Designing a nanobody against a DUF3775 domain-containing protein

The target is a DUF3775 domain-containing protein from Phyllobacteriaceae.

Target sequence: MANPPIDQAGTDFGGLTVALEKVCFIIFKARSFDAKYPAPVRDPASNPTDDGDLSVLADYPDDPEWAEMTSLISALNVDEQADLIALMWLGRGEYTAEDWDTVREEAARSRNEQTARYLCGTPLLADHLSNGLSELDLSCEEYELAHL

Starting nanobody, numbered sequentially along the chain: QVQLVESGGGLVQAGGSLRLSCAASGRTFRIFAIGWFRQAPGKEREIVGAIFLDVRATYYADSVRGRVTISRDYAQNTVYLQMNSLKPEDTAVYYCAANRNLDVDLMTRPEEYDYWGQGTQVTVSS

This is the structural model for those sequences.
């Protein structure tokens, strides 16, 4: 099956550059991780250290599932990482599917070397990615049935 | 693109309170952080505090810690700086600034912010 060259639409299915199987695998792994680290309650009186010793995002470098998740996302190319960011924003309800081209463009511009940590530190990542796929009329149903 | 407009400045007596507002419009792209800065006459622009919108974290400079609170009204797309127990040394032009990058580190320097409001004058009389 040959895909036509695409300057505007991105792909034949839903505008994703990243393969659906890769997204579904990430969703599967993220559900296991999300169960371990529910969203934290933040103390508004707290300050992080400002000398570069502390990040404003969660970080679990000693957790093997965290390390696996960040490695999976970091191994994706920049366009694929932008797709994940865009899917997450779409699934969080911040945009609609009609905005998809705009969301991808914003995600591509926002993407940087911190993307894996940003995504993995986002509460309910698996739900957001799954909802984002659904907004694009995609589903992990076949992947879940074949569960690796 | 993003337009930031500060309001709420004015003249207040020492010990008083003010609430500044930073309204953002023209949402063609995502904002990850809003910083409040101030510049007193003859001084460099310095951070007052910041709010990191995705992670809902806040930072306050030592000179104002305990006296200021930053909050967000998601419905009105507005960030507030509540200042209490104001001192004459708090007199300055106050600016809000926005960052559009996925930064996971604390951003305290003005050059780390992409978009700036026009500023609002706060004057604290002794």
């Amino acid at each position: 099956m040959a895909n036509p060259p695409i300057d505007q639409a991105g792909t034949d299915f839903g505008g994703l550059t990243v393969a659906l199987e890769k997204v579904c695998f990430i969703i599967f792994k993220a559900r296991s991780f999300d169960a371990k680290y529910p969203a934290p309650v933040r103390d508004p009186a707290s300050n992080p250290t400002d000398d570069g010793d502390l990040s404003v995002l969660a970080d679990y470098p000693d957790d093997p599932e965290w390390a696996e998740m960040t490695s999976l996302i970091s191994a994706l190319n920049v366009d694929e990482q932008a797709d994940l960011i865009a899917l997450m924003w779409l699934g969080r309800g911040e945009y609609t599917a009609e905005d998809w081209d705009t969301v991808r463009e914003e995600a591509a511009r926002s993407r940087n070397e911190q993307t894996a940590r940003y995504l993995c530190g986002t509460p309910l990542l698996a739900d957001h990615l799954s909802n984002g796929l659904s907004e694009l009329d995609l589903s992990c149903e076949e992947y879940e049935l074949a569960h690796l | 693109q993003v337009q930031l407009v500060e309001s709420g400045g004015g003249l207040v007596q020492a010990g008083g309170s003010l609430r500044l507002s930073c309204a953002a419009s023209g949402r063609t792209f995502r904002i990850f952080a809003i910083g409040w800065f101030r510049q007193a006459p003859g001084k460099e622009r310095e951070i007052v505090g910041a709010i990191f919108l995705d992670v809902r974290a806040t930072y306050y400079a030592d000179s104002v810690r305990g006296r200021v609170t930053i909050s967000r009204d998601y419905a009105q797309n507005t960030v507030y700086l509540q200042m209490n127990s104001l001192k004459p040394e708090d007199t300055a032009v106050y600016y809000c600034a926005a960052n559009r990058n996925l930064d996971v580190d604390l951003m305290t320097r003005p050059e780390e912010y992409d978009y700036w409001g026009q500023g609002t004058q706060v004057t604290v009389s002794s």

Every structure and outcome here is a computed prediction, and none comes from a binding experiment.

The first mutant carries F32->M in the nanobody's CDR1, where the phenylalanine rests against target W89, S110 and Y118. It is predicted to bind much more weakly than the starting sequence, which remains the working design. No reliable binding pose emerges, perhaps because a flexible methionine cannot replace a flat ring between two aromatic neighbours.

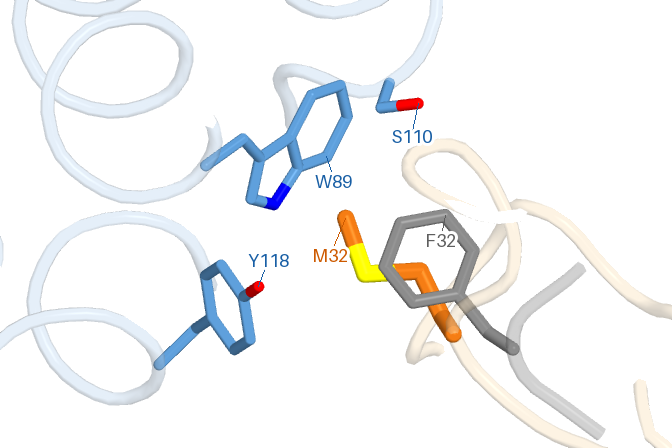
F32->M beside target W89, S110 and Y118, with the old side chain gray, the new one orange and target residues blue. Here and below, any dashes link polar atoms that lie close in one sampled model; the description keeps to bonds found in a majority of the models.

In CDR2, D54->G removes an aspartate that forms a salt bridge with target R92 and a hydrogen bond with Y118, while lying near the like-charged E94. By the score this mutant is far inferior, and its placement is uncertain. Glycine has no side chain to make either bond, which probably outweighs any relief from repulsion.

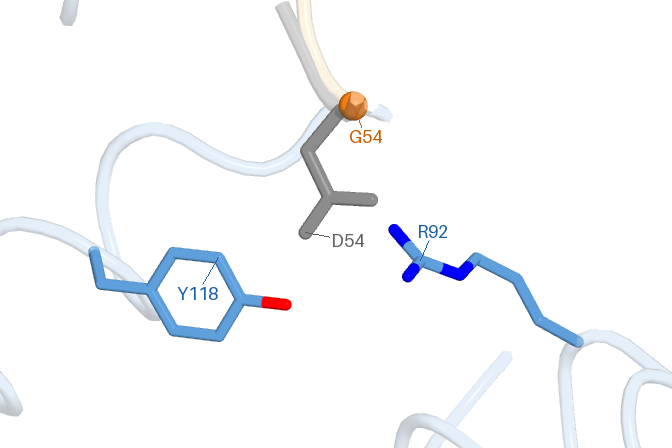
D54->G laid onto the earlier design's pose, with target R92 and Y118.

R30->I changes a CDR1 arginine that lies against target W89 and E106, pairs with E94 and sits near the positive R92. It also has a backbone hydrogen bond with E106. Much weaker binding is predicted, with no dependable pose. Isoleucine is hydrophobic like the arginine's stem, but likely misses its reach and charge.

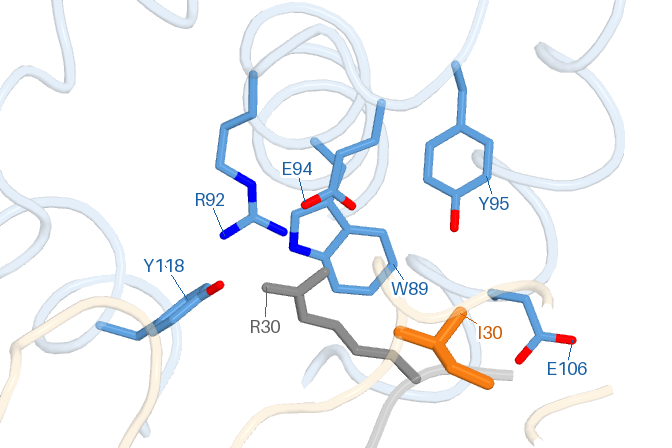
R30->I with target W89, R92, E94, Y95, E106 and Y118.

Nearby, T28->D replaces a CDR1 threonine that only grazes target E106. The mutant is far inferior by the score and cannot be placed with confidence. So light a contact hardly explains the loss, though a new negative charge near E106 may be unwelcome.

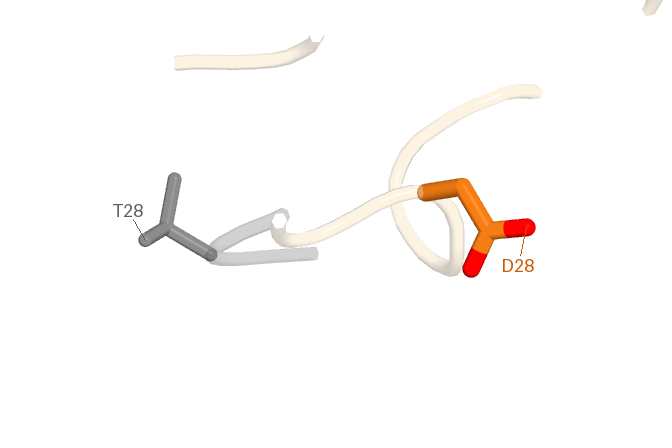
T28->D laid onto the earlier design's pose, with no target residue close enough to draw.

R30->E reverses the charge of the nanobody arginine that pairs with target E94 and lies near R92. This mutant is predicted to bind far more weakly, and its pose is unresolved. Glutamate might complement R92, but it would face the acidic E94 and E106. Together with the isoleucine result, this suggests that the site wants a long, positive side chain.

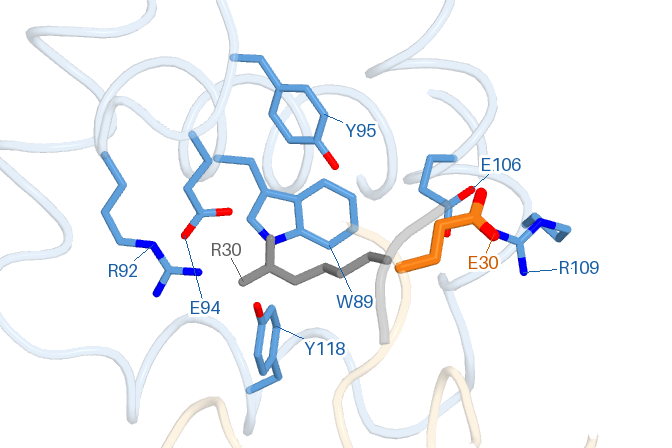
R30->E laid onto the earlier design's pose, with target W89, R92, E94, E106 and their neighbours.

In CDR3, V104->P alters a valine that contacts L57 in a target loop. The mutant is predicted to bind more tightly and becomes the working design. The proline touches both V56 and L57 of the target. Elsewhere, nanobody N101 gains a hydrogen bond to target N112, and nanobody L102 reaches N112 and Q114, while nanobody R100 stops leaning on target R109. Proline restricts the backbone, so it may hold CDR3 in a shape that fits this surface.

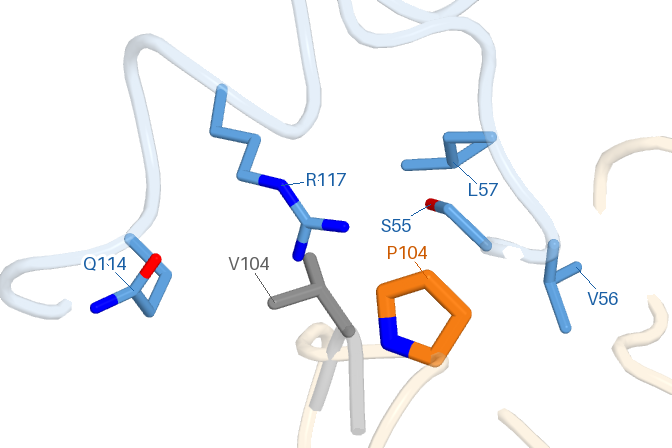
V104->P with target S55, V56, L57, Q114 and R117.

With P104 in place, F52->L exchanges a CDR2 ring that touches target L57 and Y118 for a branched side chain. The result is far inferior by the score, with no trustworthy pose. Leucine is still hydrophobic, so the missing property may be the ring's flat shape.

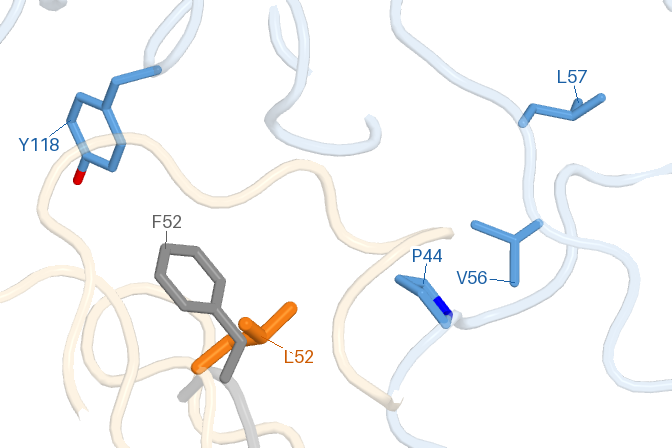
F52->L with target P44, V56, L57 and Y118.

D103->H changes a CDR3 aspartate that rests on target Q114 and forms a salt bridge with R117. The mutant is predicted to bind much more weakly and has no well-defined placement. Histidine lacks the negative charge, so the lost pairing with R117 is the likely cause.

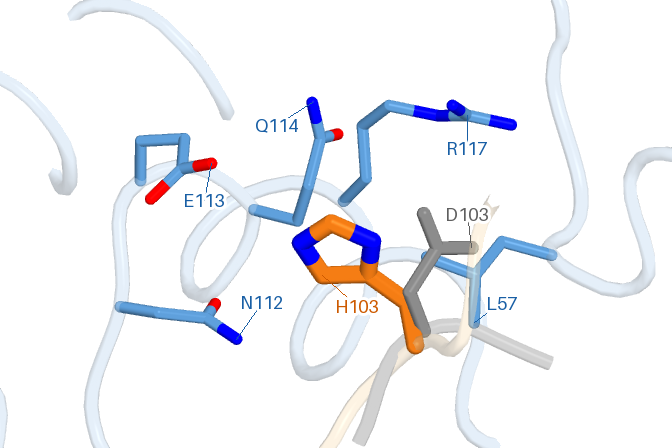
D103->H with target L57, N112, E113, Q114 and R117.

F32->L puts leucine in place of the CDR1 ring that meets target W89, S110 and Y118. The score rates it far inferior, and the modelled complex is unreliable. As with methionine, a hydrophobic side chain alone seems insufficient here.

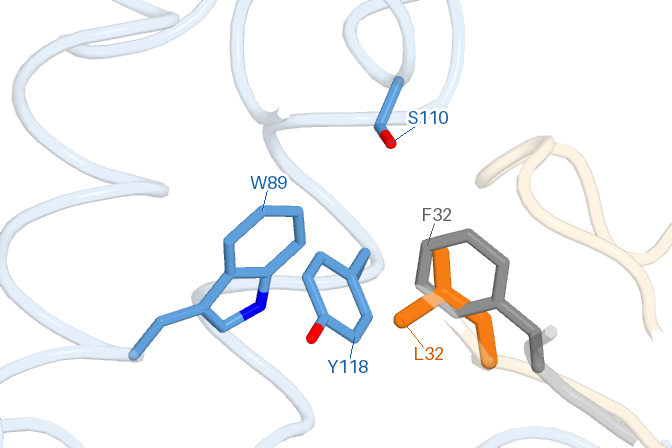
F32->L with target W89, S110 and Y118.

F52->W enlarges the CDR2 ring that contacts target L57 and Y118. Predicted binding is about unchanged, and the working design keeps its phenylalanine. The tryptophan lies against target V56 instead. An aromatic ring appears to be tolerated where leucine is not, although extra size brings no gain.

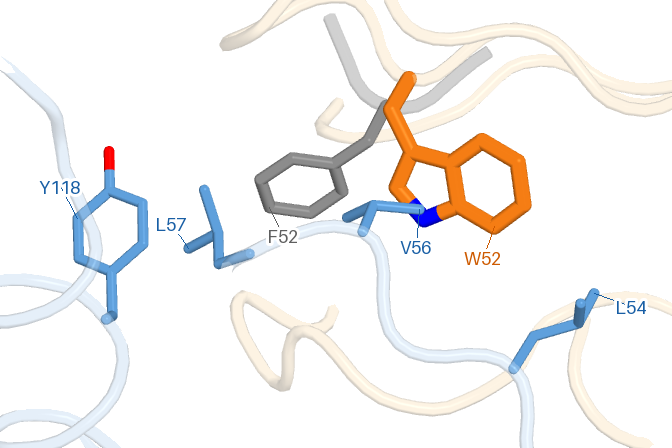
F52->W with target L54, V56, L57 and Y118.

F32->Y adds a hydroxyl to the nanobody ring lying against target W89, S110 and Y118. Binding is predicted to be far weaker, and no credible pose is found. The hydroxyl may crowd the site or be buried without a partner. Considering all three replacements, the position seems to need both the shape and the nonpolar tip of phenylalanine.

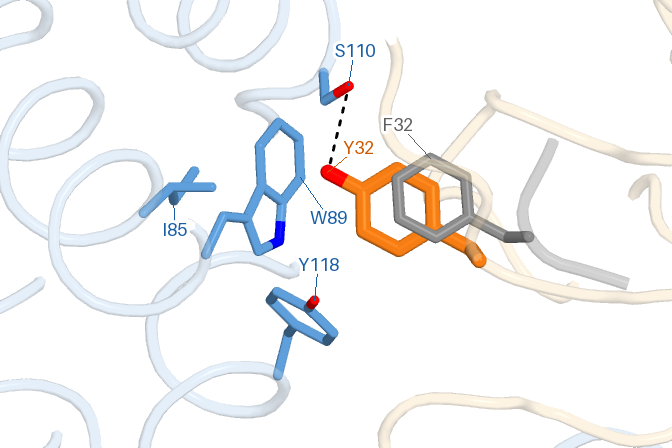
F32->Y with target I85, W89, S110 and Y118.

F29->V shrinks a CDR1 residue that, in the working design, only brushes target E106 and R109. This mutant is superior by the score, and V29 is carried forward alongside P104. The valine keeps just a faint contact with E106. The contacts do not explain the gain, which might come from how CDR1 settles around a smaller side chain.

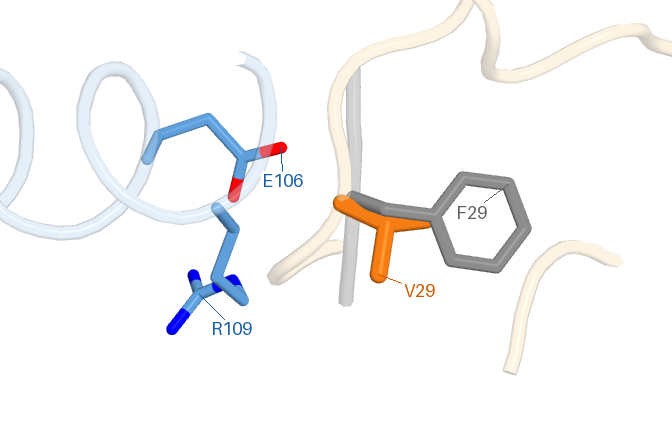
F29->V with target E106 and R109.

D54->Y places a large ring where the CDR2 aspartate nestles against target R92 and Y118, making its salt bridge and hydrogen bond. The mutant is far inferior by the score, and its pose is in doubt. Tyrosine and glycine differ greatly in size but both lack a carboxylate, which points to the pairing with R92 as important.

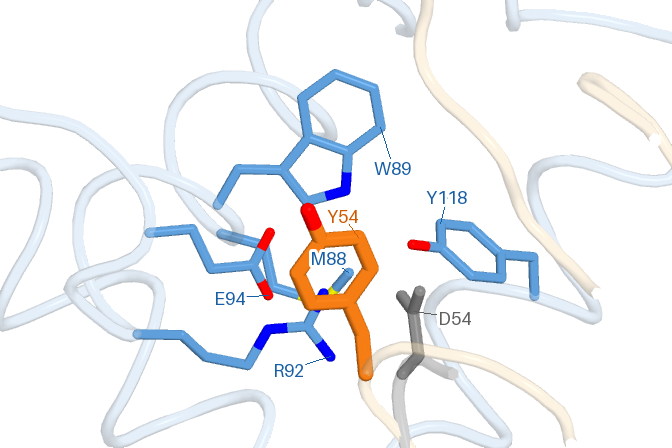
D54->Y laid onto the earlier design's pose, with target M88, W89, R92, E94 and Y118.

V29->S swaps the nanobody valine, in marginal contact with target E106, for a small polar residue. It is predicted to bind much more weakly, with no convincing placement. Again the contacts say little. Since phenylalanine and valine both fare better, a hydrophobic side chain may be needed to support the loop that presents R30 and F32.

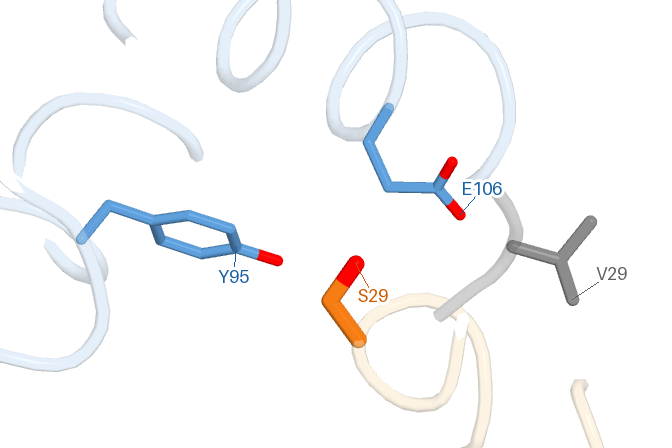
V29->S laid onto the earlier design's pose, with target Y95 and E106.

F52->H introduces a smaller, more polar ring where the CDR2 phenylalanine now touches target V56, L57 and Y118. The mutant is predicted to bind more tightly and takes over as the working design. The pose shifts, and the histidine contacts only Y118. Nanobody V55 gains contacts with target Y118 and G121, and nanobody Y59 meets target V56, which P104 no longer touches. A compact ring may keep the flat shape that leucine lacks while letting neighbouring residues approach the target.

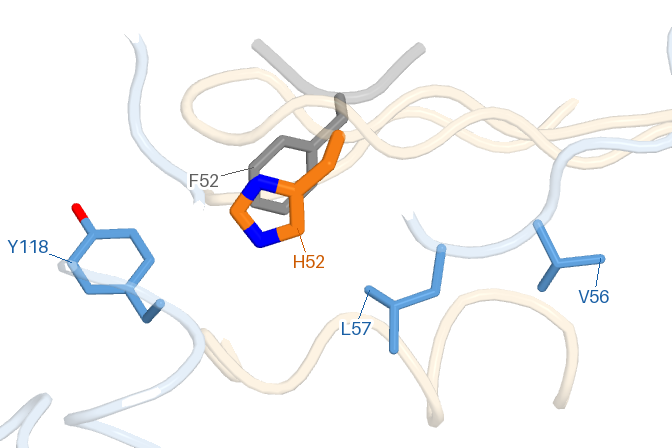
F52->H with target V56, L57 and Y118.

R56->G removes a CDR2 arginine that leans on target P123. By the score the mutant is superior, and the mutation is kept. The glycine makes no consistent contact with the target, and the pose shifts again. The gain is therefore probably indirect, perhaps from less bulk or a backbone that turns more easily.

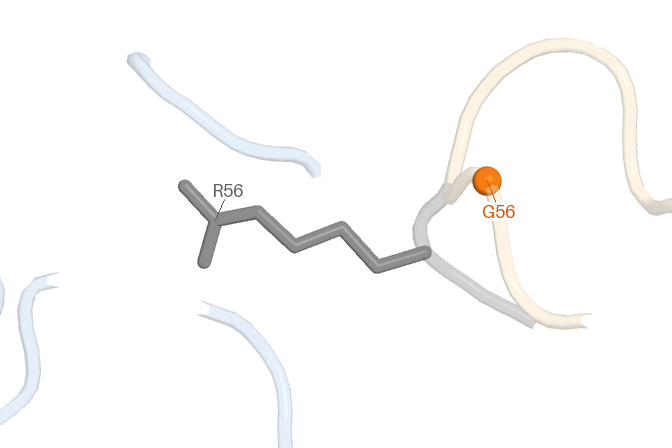
R56->G with the old binder laid onto the new pose and no target residue close enough to draw.

The best design overall combines F29->V, F52->H, R56->G and V104->P. It is predicted to bind far more tightly than the starting nanobody, and its interface is modelled with confidence.

Final sequence: QVQLVESGGGLVQAGGSLRLSCAASGRTVRIFAIGWFRQAPGKEREIVGAIHLDVGATYYADSVRGRVTISRDYAQNTVYLQMNSLKPEDTAVYYCAANRNLDPDLMTRPEEYDYWGQGTQVTVSS

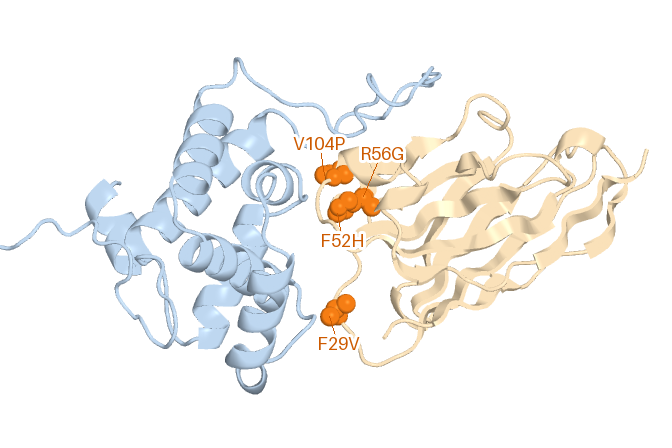
The final complex, with the target pale blue, the nanobody pale orange and the side chains that differ from the start as orange spheres.

The predictions favor a binder that covers target W89, S110 and Y118 with phenylalanine at position 32 and matches the surrounding charges. That means nanobody R30 for target E94, D54 for target R92 and Y118, and D103 for target R117. In the final model, nanobody D105 also pairs with R117, while N101 and L102 engage the region around target N112, although these positions are untested.

Around this core, the predictions prefer a small aromatic ring at nanobody position 52 and proline at 104 beside target L57. They also favor a compact hydrophobic residue at 29 and glycine at 56, neither of which makes much direct contact. They argue against removing or reversing the charges at 30, 54 and 103, and against even conservative substitutes for F32. Leucine at 52, serine at 29 and aspartate at 28 are likewise best avoided.